# Side-chain substitutions in a nanobody against a Cupin 2 barrel protein

The target is a Cupin 2, conserved barrel domain protein, or possibly one domain of it: MEREEFTQILAREGFKEVVTVTREPDGFLDAHTHPFEAKALILRGELQIKTGSAEQTYQAGQVFHLFADEPHSETYGPEGVAYLVGRK

The starting binder is a nanobody (VHH) of 120 residues: QVQLVETGGGLVQAGGSLRLSCAASGNISSISTMGWFRQAPGKQRELVAAISSGGSTNYADSVKGRFTISRDNTKGSVYLQMNSLKPEDTAVYYCAARVYDEEDGEQGYWGRGTQVTVSS

Structure prediction before any mutation:
Amino acid sequence: MEREEFTQILAREGFKEVVTVTREPDGFLDAHTHPFEAKALILRGELQIKTGSAEQTYQAGQVFHLFADEPHSETYGPEGVAYLVGRK
Amino acid sequence: QVQLVETGGGLVQAGGSLRLSCAASGNISSISTMGWFRQAPGKQRELVAAISSGGSTNYADSVKGRFTISRDNTKGSVYLQMNSLKPEDTAVYYCAARVYDEEDGEQGYWGRGTQVTVSS
């Protein structure tokens, strides 16, 4: 998916807060929650998200989704990751 | 597109049990995770339980040992067995599904909710 198409989806679905996030190579973020629903497009690199129910790896051009308050951890690839995230 | 319809809510006395059901329709073969969230008056919506297509489960600490999530992948249904109910479990319970689409990526869908009221 391209960035322009993704931004139109975010607007249509009511994701009003949009930010770019960059994470370090081979890093991780331990299990946590946040009070907003998130939808994000991977711009470059690789992100693995592990929830208690599933684990999925995302590459550039792929979108991930997290429910509000959903517990998850993050692992970043050998070149880190950058993603554009909408929050609501 | 996926539509979710919850059933099974109602009024129950503390210590009692209820079973919630959620039926998905539409492109159910693309559902990766299904789950239940709840929202009590004046509070934010919180995760209760989630279950992957492979059967892995996740529960909020407040419901562990009392609630059990299950799913039928063929029907696109998810269930929440709620035992030993407490007044603090009173909330609107929402079915949720995460759908994977190779073109658009992951999308979240919500049901309209079903009221659960636990009286003391």

The site centres on target strand residues Phe64 and His65 and the following loop, which carries Phe67, Glu70 and Pro71. The nanobody's CDR3 lies against the strand, its framework meets the loop, and CDR2 reaches target Gly52 and Ser53. Numbering is sequential along each chain and follows no antibody scheme. All structures and binding outcomes described here are computed predictions, not measurements. Each variant is compared with the parent sequence, the best design up to that point.

## Arg98→Asn

In CDR3, Arg98 hydrogen-bonds to the backbone of target His65, rests on Phe67 and forms a salt bridge with Glu70. Asparagine is predicted to be harmful. The variant cannot be placed reliably on the target; a short, neutral side chain probably cannot span these partners.

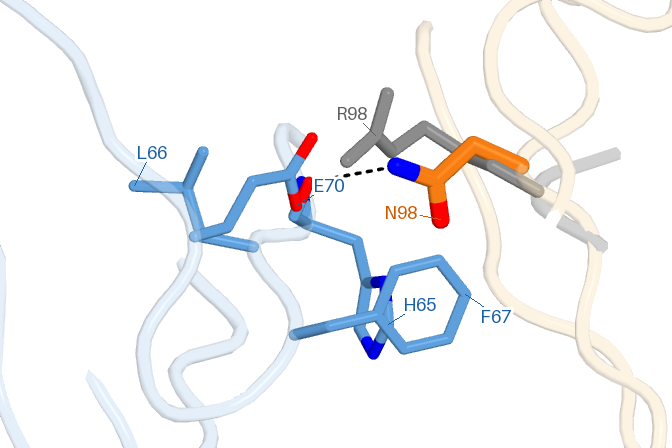
Arg98→Asn, with the old side chain in gray, the new one in orange, and target His65, Phe67 and Glu70 in blue. Throughout, dashed lines are the polar contacts of just the one model drawn; only those that persist from model to model count as bonds in the text.

## Glu106→Pro

Glu106 of CDR3 lies against target Tyr58, Phe64 and His65, hydrogen-bonding to Tyr58 and the His65 backbone. The proline variant is expected to be a much stronger binder and becomes the parent sequence. Its ring covers target Val63, Phe64 and His65, and its backbone bonds to Lys39, which binder Gln107 releases. Elsewhere, binder Phe37, Arg45 and Asn58 gain contacts with target Glu70, Asp69 and Thr51, respectively. Proline may both stiffen CDR3 and suit this largely nonpolar patch.

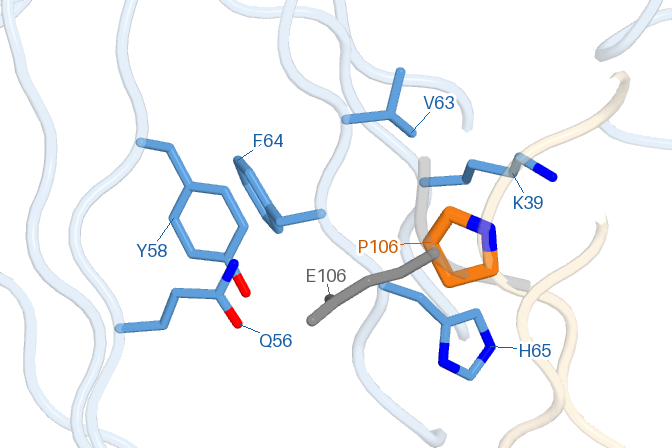
Glu106→Pro beside target Lys39, Tyr58, Val63, Phe64 and His65.

## Gly108→Ser

Gly108 in CDR3 makes a backbone hydrogen bond to target His65. Serine is computed to be unfavorable. It bonds to target Glu37 and touches Phe67, but the framework contacts rearrange, and binder Phe37, Arg45 and Leu47 lose target Glu70, Asp69 and Pro71. Accommodating a side chain here seems to displace the binder.

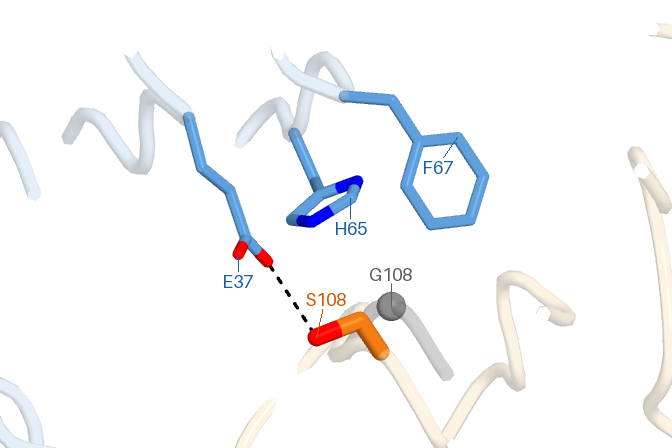
Gly108→Ser with target Glu37, His65 and Phe67.

## Ser56→Asp

Ser56 in CDR2 only grazes target Ser53. With aspartate, the nanobody is expected to be a weaker binder. Asp56 hydrogen-bonds to that serine, but binder Asn58 loses target Thr51 and Ser53, and binder Gln107 loses its bond to target Glu13. The local gain may not repay the wider disturbance.

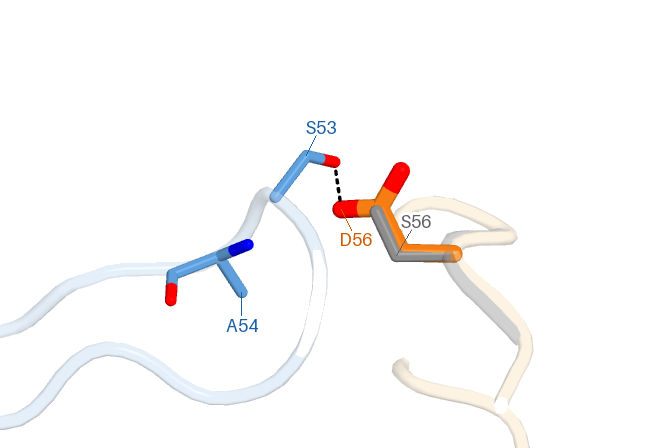
Ser56→Asp near target Ser53 and Ala54, with the old binder superimposed on the new pose.

## Arg98→Ser

Binder Arg98 now bonds to both the backbone and side chain of target His65, while retaining Phe67 and Glu70. Substituting serine is predicted to be very harmful. No dependable binding arrangement emerges, plausibly because serine has neither the reach nor the charge.

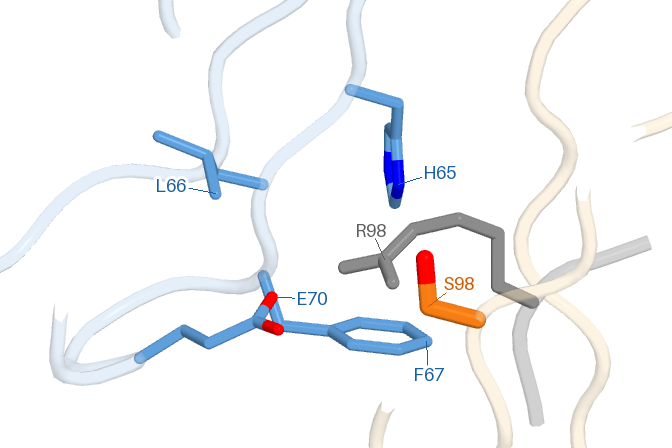
Arg98→Ser with target His65, Phe67 and Glu70.

## Arg98→Ile

Isoleucine replaces the same arginine, which joins target His65, Phe67 and Glu70. The change is computed to be strongly unfavorable, and the binder's position is uncertain. A branched hydrocarbon might suit the phenylalanine, but it cannot supply the polar interactions.

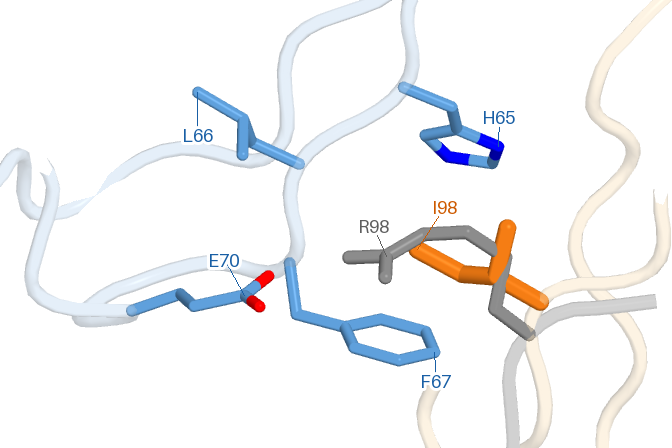
Arg98→Ile with target His65, Phe67 and Glu70.

## Arg98→Lys

Lysine is substituted for binder Arg98 at its junction with target His65, Phe67 and Glu70. A much weaker binder is expected. Lysine keeps the salt bridge, packing and backbone bond, but loses the bond to the His65 side chain, while binder Asn58 releases target Thr51. Charge alone therefore seems insufficient: arginine's flat guanidinium group can donate hydrogen bonds across a wider span.

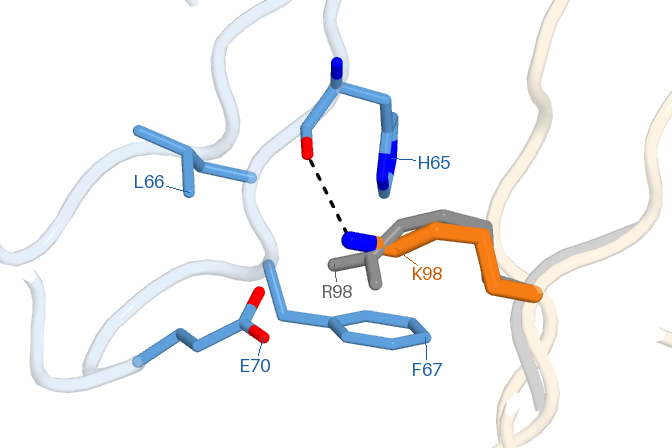
Arg98→Lys with target His65, Phe67 and Glu70.

## Gly108→Gln

Glutamine takes the place of binder Gly108, whose backbone bonds to target His65. This is predicted to be highly harmful. The model finds no convincing complex, suggesting that there is little room where CDR3 approaches the strand.

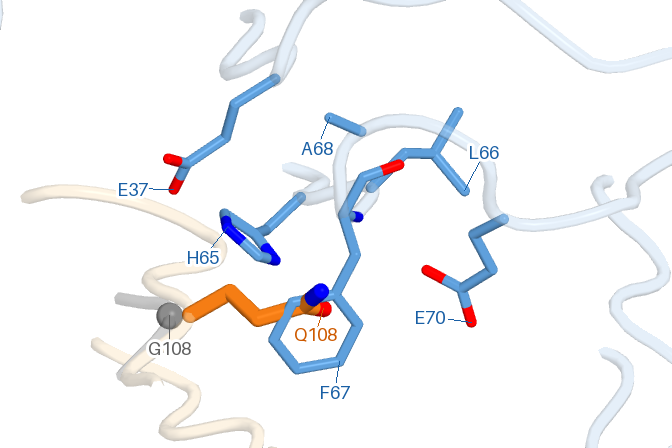
Gly108→Gln superimposed on the earlier design's pose, near target Glu37, His65 and Phe67.

## Gln107→Gly

Gln107 of CDR3 touches and hydrogen-bonds to Glu13 on a target helix. Removing its side chain is computed to be unfavorable. Glycine merely brushes target His65, and the contacts that binder Phe37, Arg45 and Asn58 gained with Pro106 disappear. A more flexible loop may seat the binder less well.

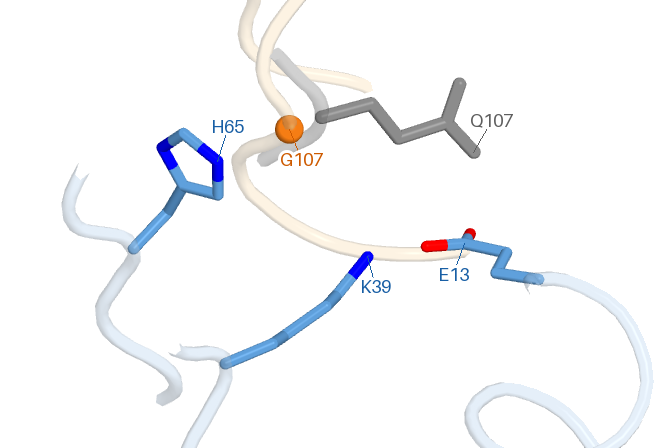
Gln107→Gly with target Glu13, Lys39 and His65.

## Gln107→Arg

The same glutamine, bonded to target Glu13, is exchanged for arginine. The substitution is predicted to be helpful and is carried forward. Arg107 lies against Glu13 without the hydrogen bond. Attraction between opposite charges may contribute, although no salt bridge is modelled.

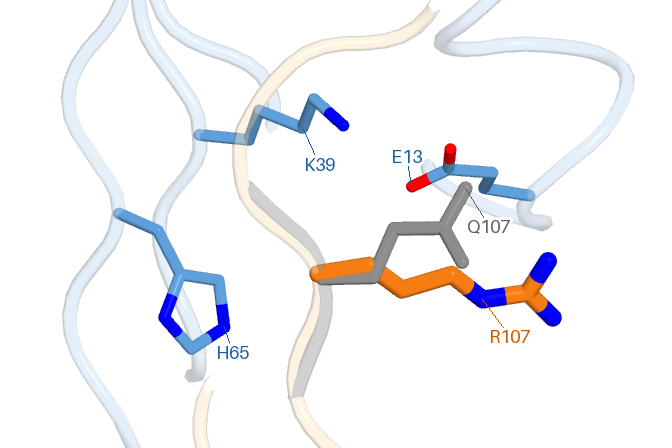
Gln107→Arg with target Glu13, Lys39 and His65.

## Asn58→Pro

Asn58 in CDR2 bonds to the backbone of target Thr51 and contacts Gly52 and Ser53. Proline is predicted to be harmless, but offers no advantage and is not kept. The packing survives without the bond, and binder Ser52 gains a bond to the target Ser53 backbone, which may compensate.

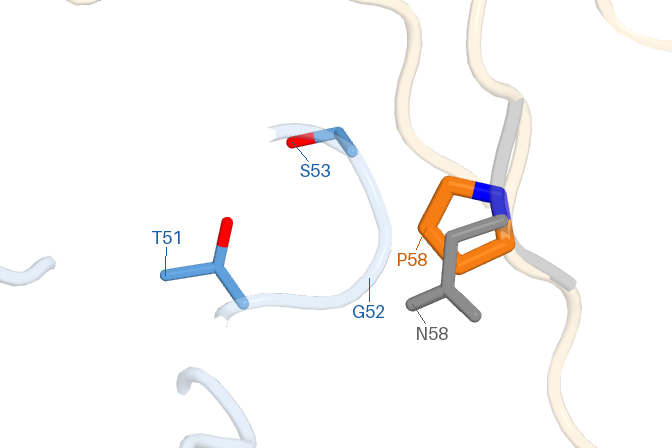
Asn58→Pro with target Thr51, Gly52 and Ser53.

## Gly108→Leu

Leucine replaces binder Gly108, a backbone partner of target His65. The variant is expected to be a far weaker binder, and it has no reliable docked position. Since serine and glutamine are also disfavored, bulk is a likelier cause than polarity.

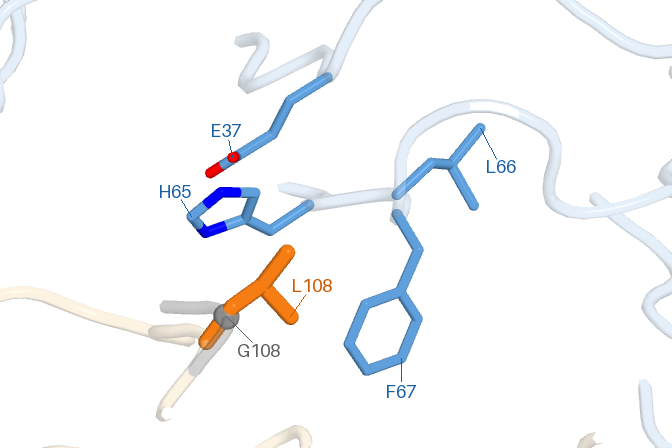
Gly108→Leu with target Glu37, His65 and Phe67.

## Asp104→Val

Asp104 of CDR3 touches target Ile9, pairs with Arg12, sits near the like-charged Glu13 and bonds through its backbone to Lys39. Valine is computed to be neutral, leaving the parent sequence unchanged. It keeps the Ile9 and Lys39 contacts, and relief from repulsion may offset the lost salt bridge.

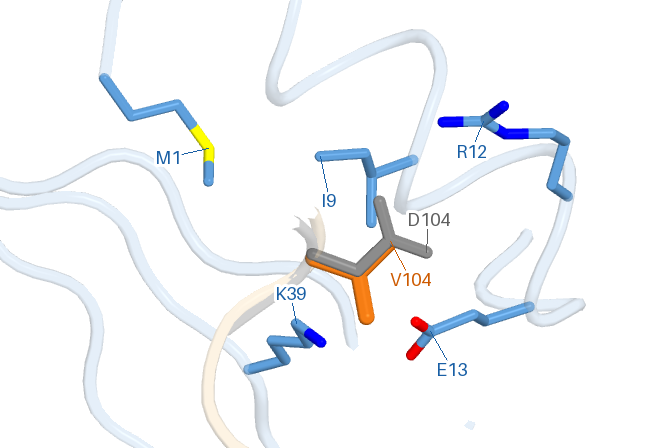
Asp104→Val with target Ile9, Arg12, Glu13 and Lys39.

## Ala96→Val

Ala96, at the base of CDR3, rests against target Phe67. Valine is computed to be favorable and joins the parent sequence. It touches the same ring and adds no new partner, so the gain may come from its extra methyl groups filling the space more snugly.

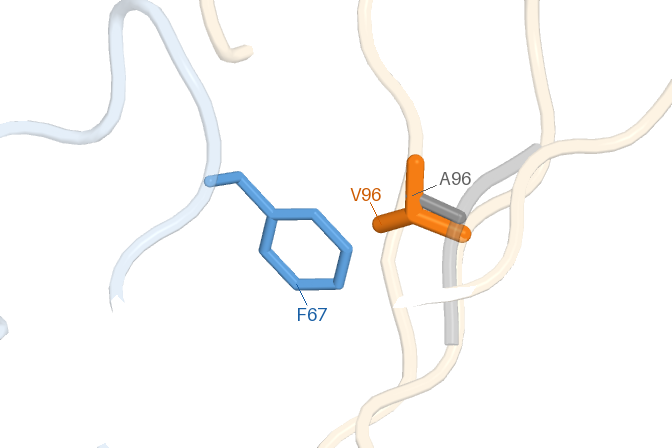
Ala96→Val against target Phe67.

## Asn58→Asp

Aspartate replaces binder Asn58, which meets target Thr51, Gly52 and Ser53. Predicted binding is essentially unchanged, and the substitution is not retained. As with proline, the packing persists while the bond to Thr51 goes, suggesting that this bond contributes little.

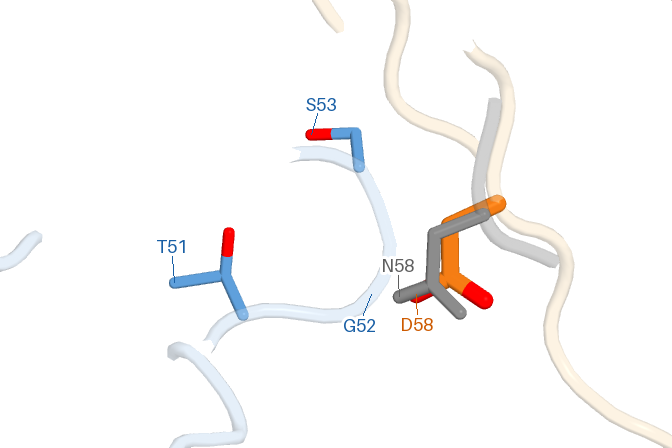
Asn58→Asp with target Thr51, Gly52 and Ser53.

## Arg98→Ser alongside Val96 and Arg107

In the updated parent sequence, Arg98 still engages target His65, Phe67 and Glu70. Serine is again predicted to be very harmful, with no trustworthy placement of the binder. The gains at binder positions 96 and 107 apparently cannot replace these interactions.

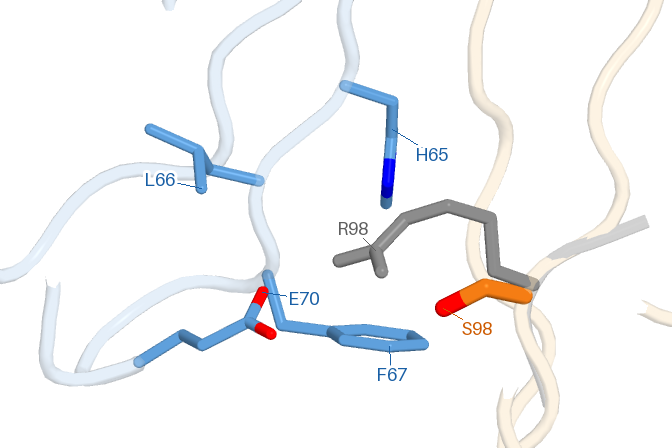
Arg98→Ser superimposed on the earlier design's pose, near target His65, Phe67 and Glu70.

## Asp104→Leu

Binder Asp104, adjoining target Ile9, Arg12, Glu13 and Lys39, is changed to leucine. This is predicted to be harmless but no better, so aspartate stays. Like valine, leucine retains Ile9 and the backbone bond to Lys39, while shedding an attraction and a repulsion that may roughly cancel.

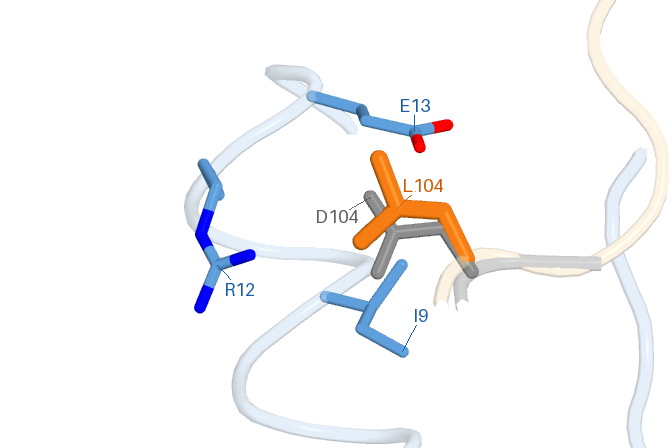
Asp104→Leu with target Ile9, Arg12 and Glu13.

## Pro106→Gly

Binder Pro106 covers target Val63, Phe64 and His65 and bonds through its backbone to Lys39. Glycine is computed to be strongly unfavorable. The bond remains but the packing vanishes; binder Gln44 also loses its bond to target Asp69, and binder Asn58 loses target Thr51 and Ser53. This points to the ring's surface, its rigidity or both as the source of proline's value.

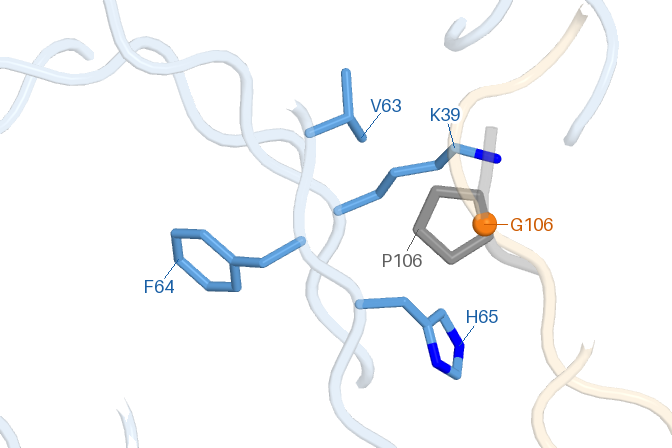
Pro106→Gly with target Lys39, Val63, Phe64 and His65.

## Ala96→Val + Glu106→Pro + Gln107→Arg

The best design carries these three substitutions and is expected to be a much stronger binder than the starting nanobody, with a confidently modelled interface. Its sequence is: QVQLVETGGGLVQAGGSLRLSCAASGNISSISTMGWFRQAPGKQRELVAAISSGGSTNYADSVKGRFTISRDNTKGSVYLQMNSLKPEDTAVYYCVARVYDEEDGPRGYWGRGTQVTVSS

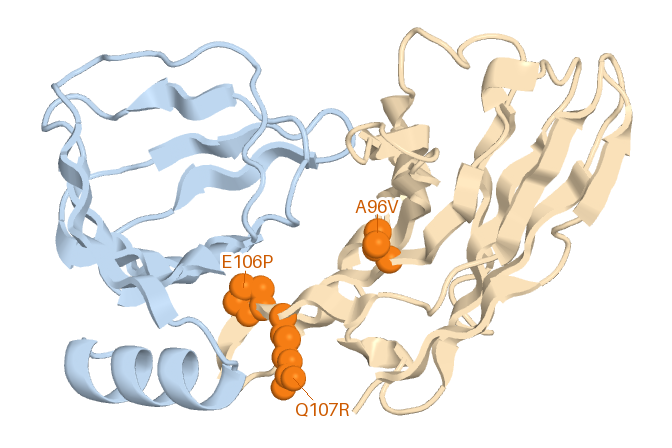
The final complex, with the target in pale blue, the binder in pale orange, and the side chains of binder Val96, Pro106 and Arg107 as orange spheres.

The predictions favor a binder whose CDR3 fits closely along target residues Val63 to Phe67. They call for arginine at binder position 98 to link target His65, Phe67 and Glu70, proline at 106 to cover the strand, and glycine at 108, where space appears tight. Target Phe67 is best served by nonpolar neighbors, with binder Val96 joining framework Phe37 and Trp110. Near target Glu13, arginine is the best of the residues tried at binder position 107.

Binder positions 58 and 104 tolerate the tested alternatives without predicted benefit. The changes to avoid are replacing Arg98, even with lysine, adding a side chain at 108, putting glycine at 106 or 107, and introducing aspartate at 56. A new hydrogen bond, as with binder Asp56 or Ser108, need not improve predicted binding when contacts elsewhere are lost with it.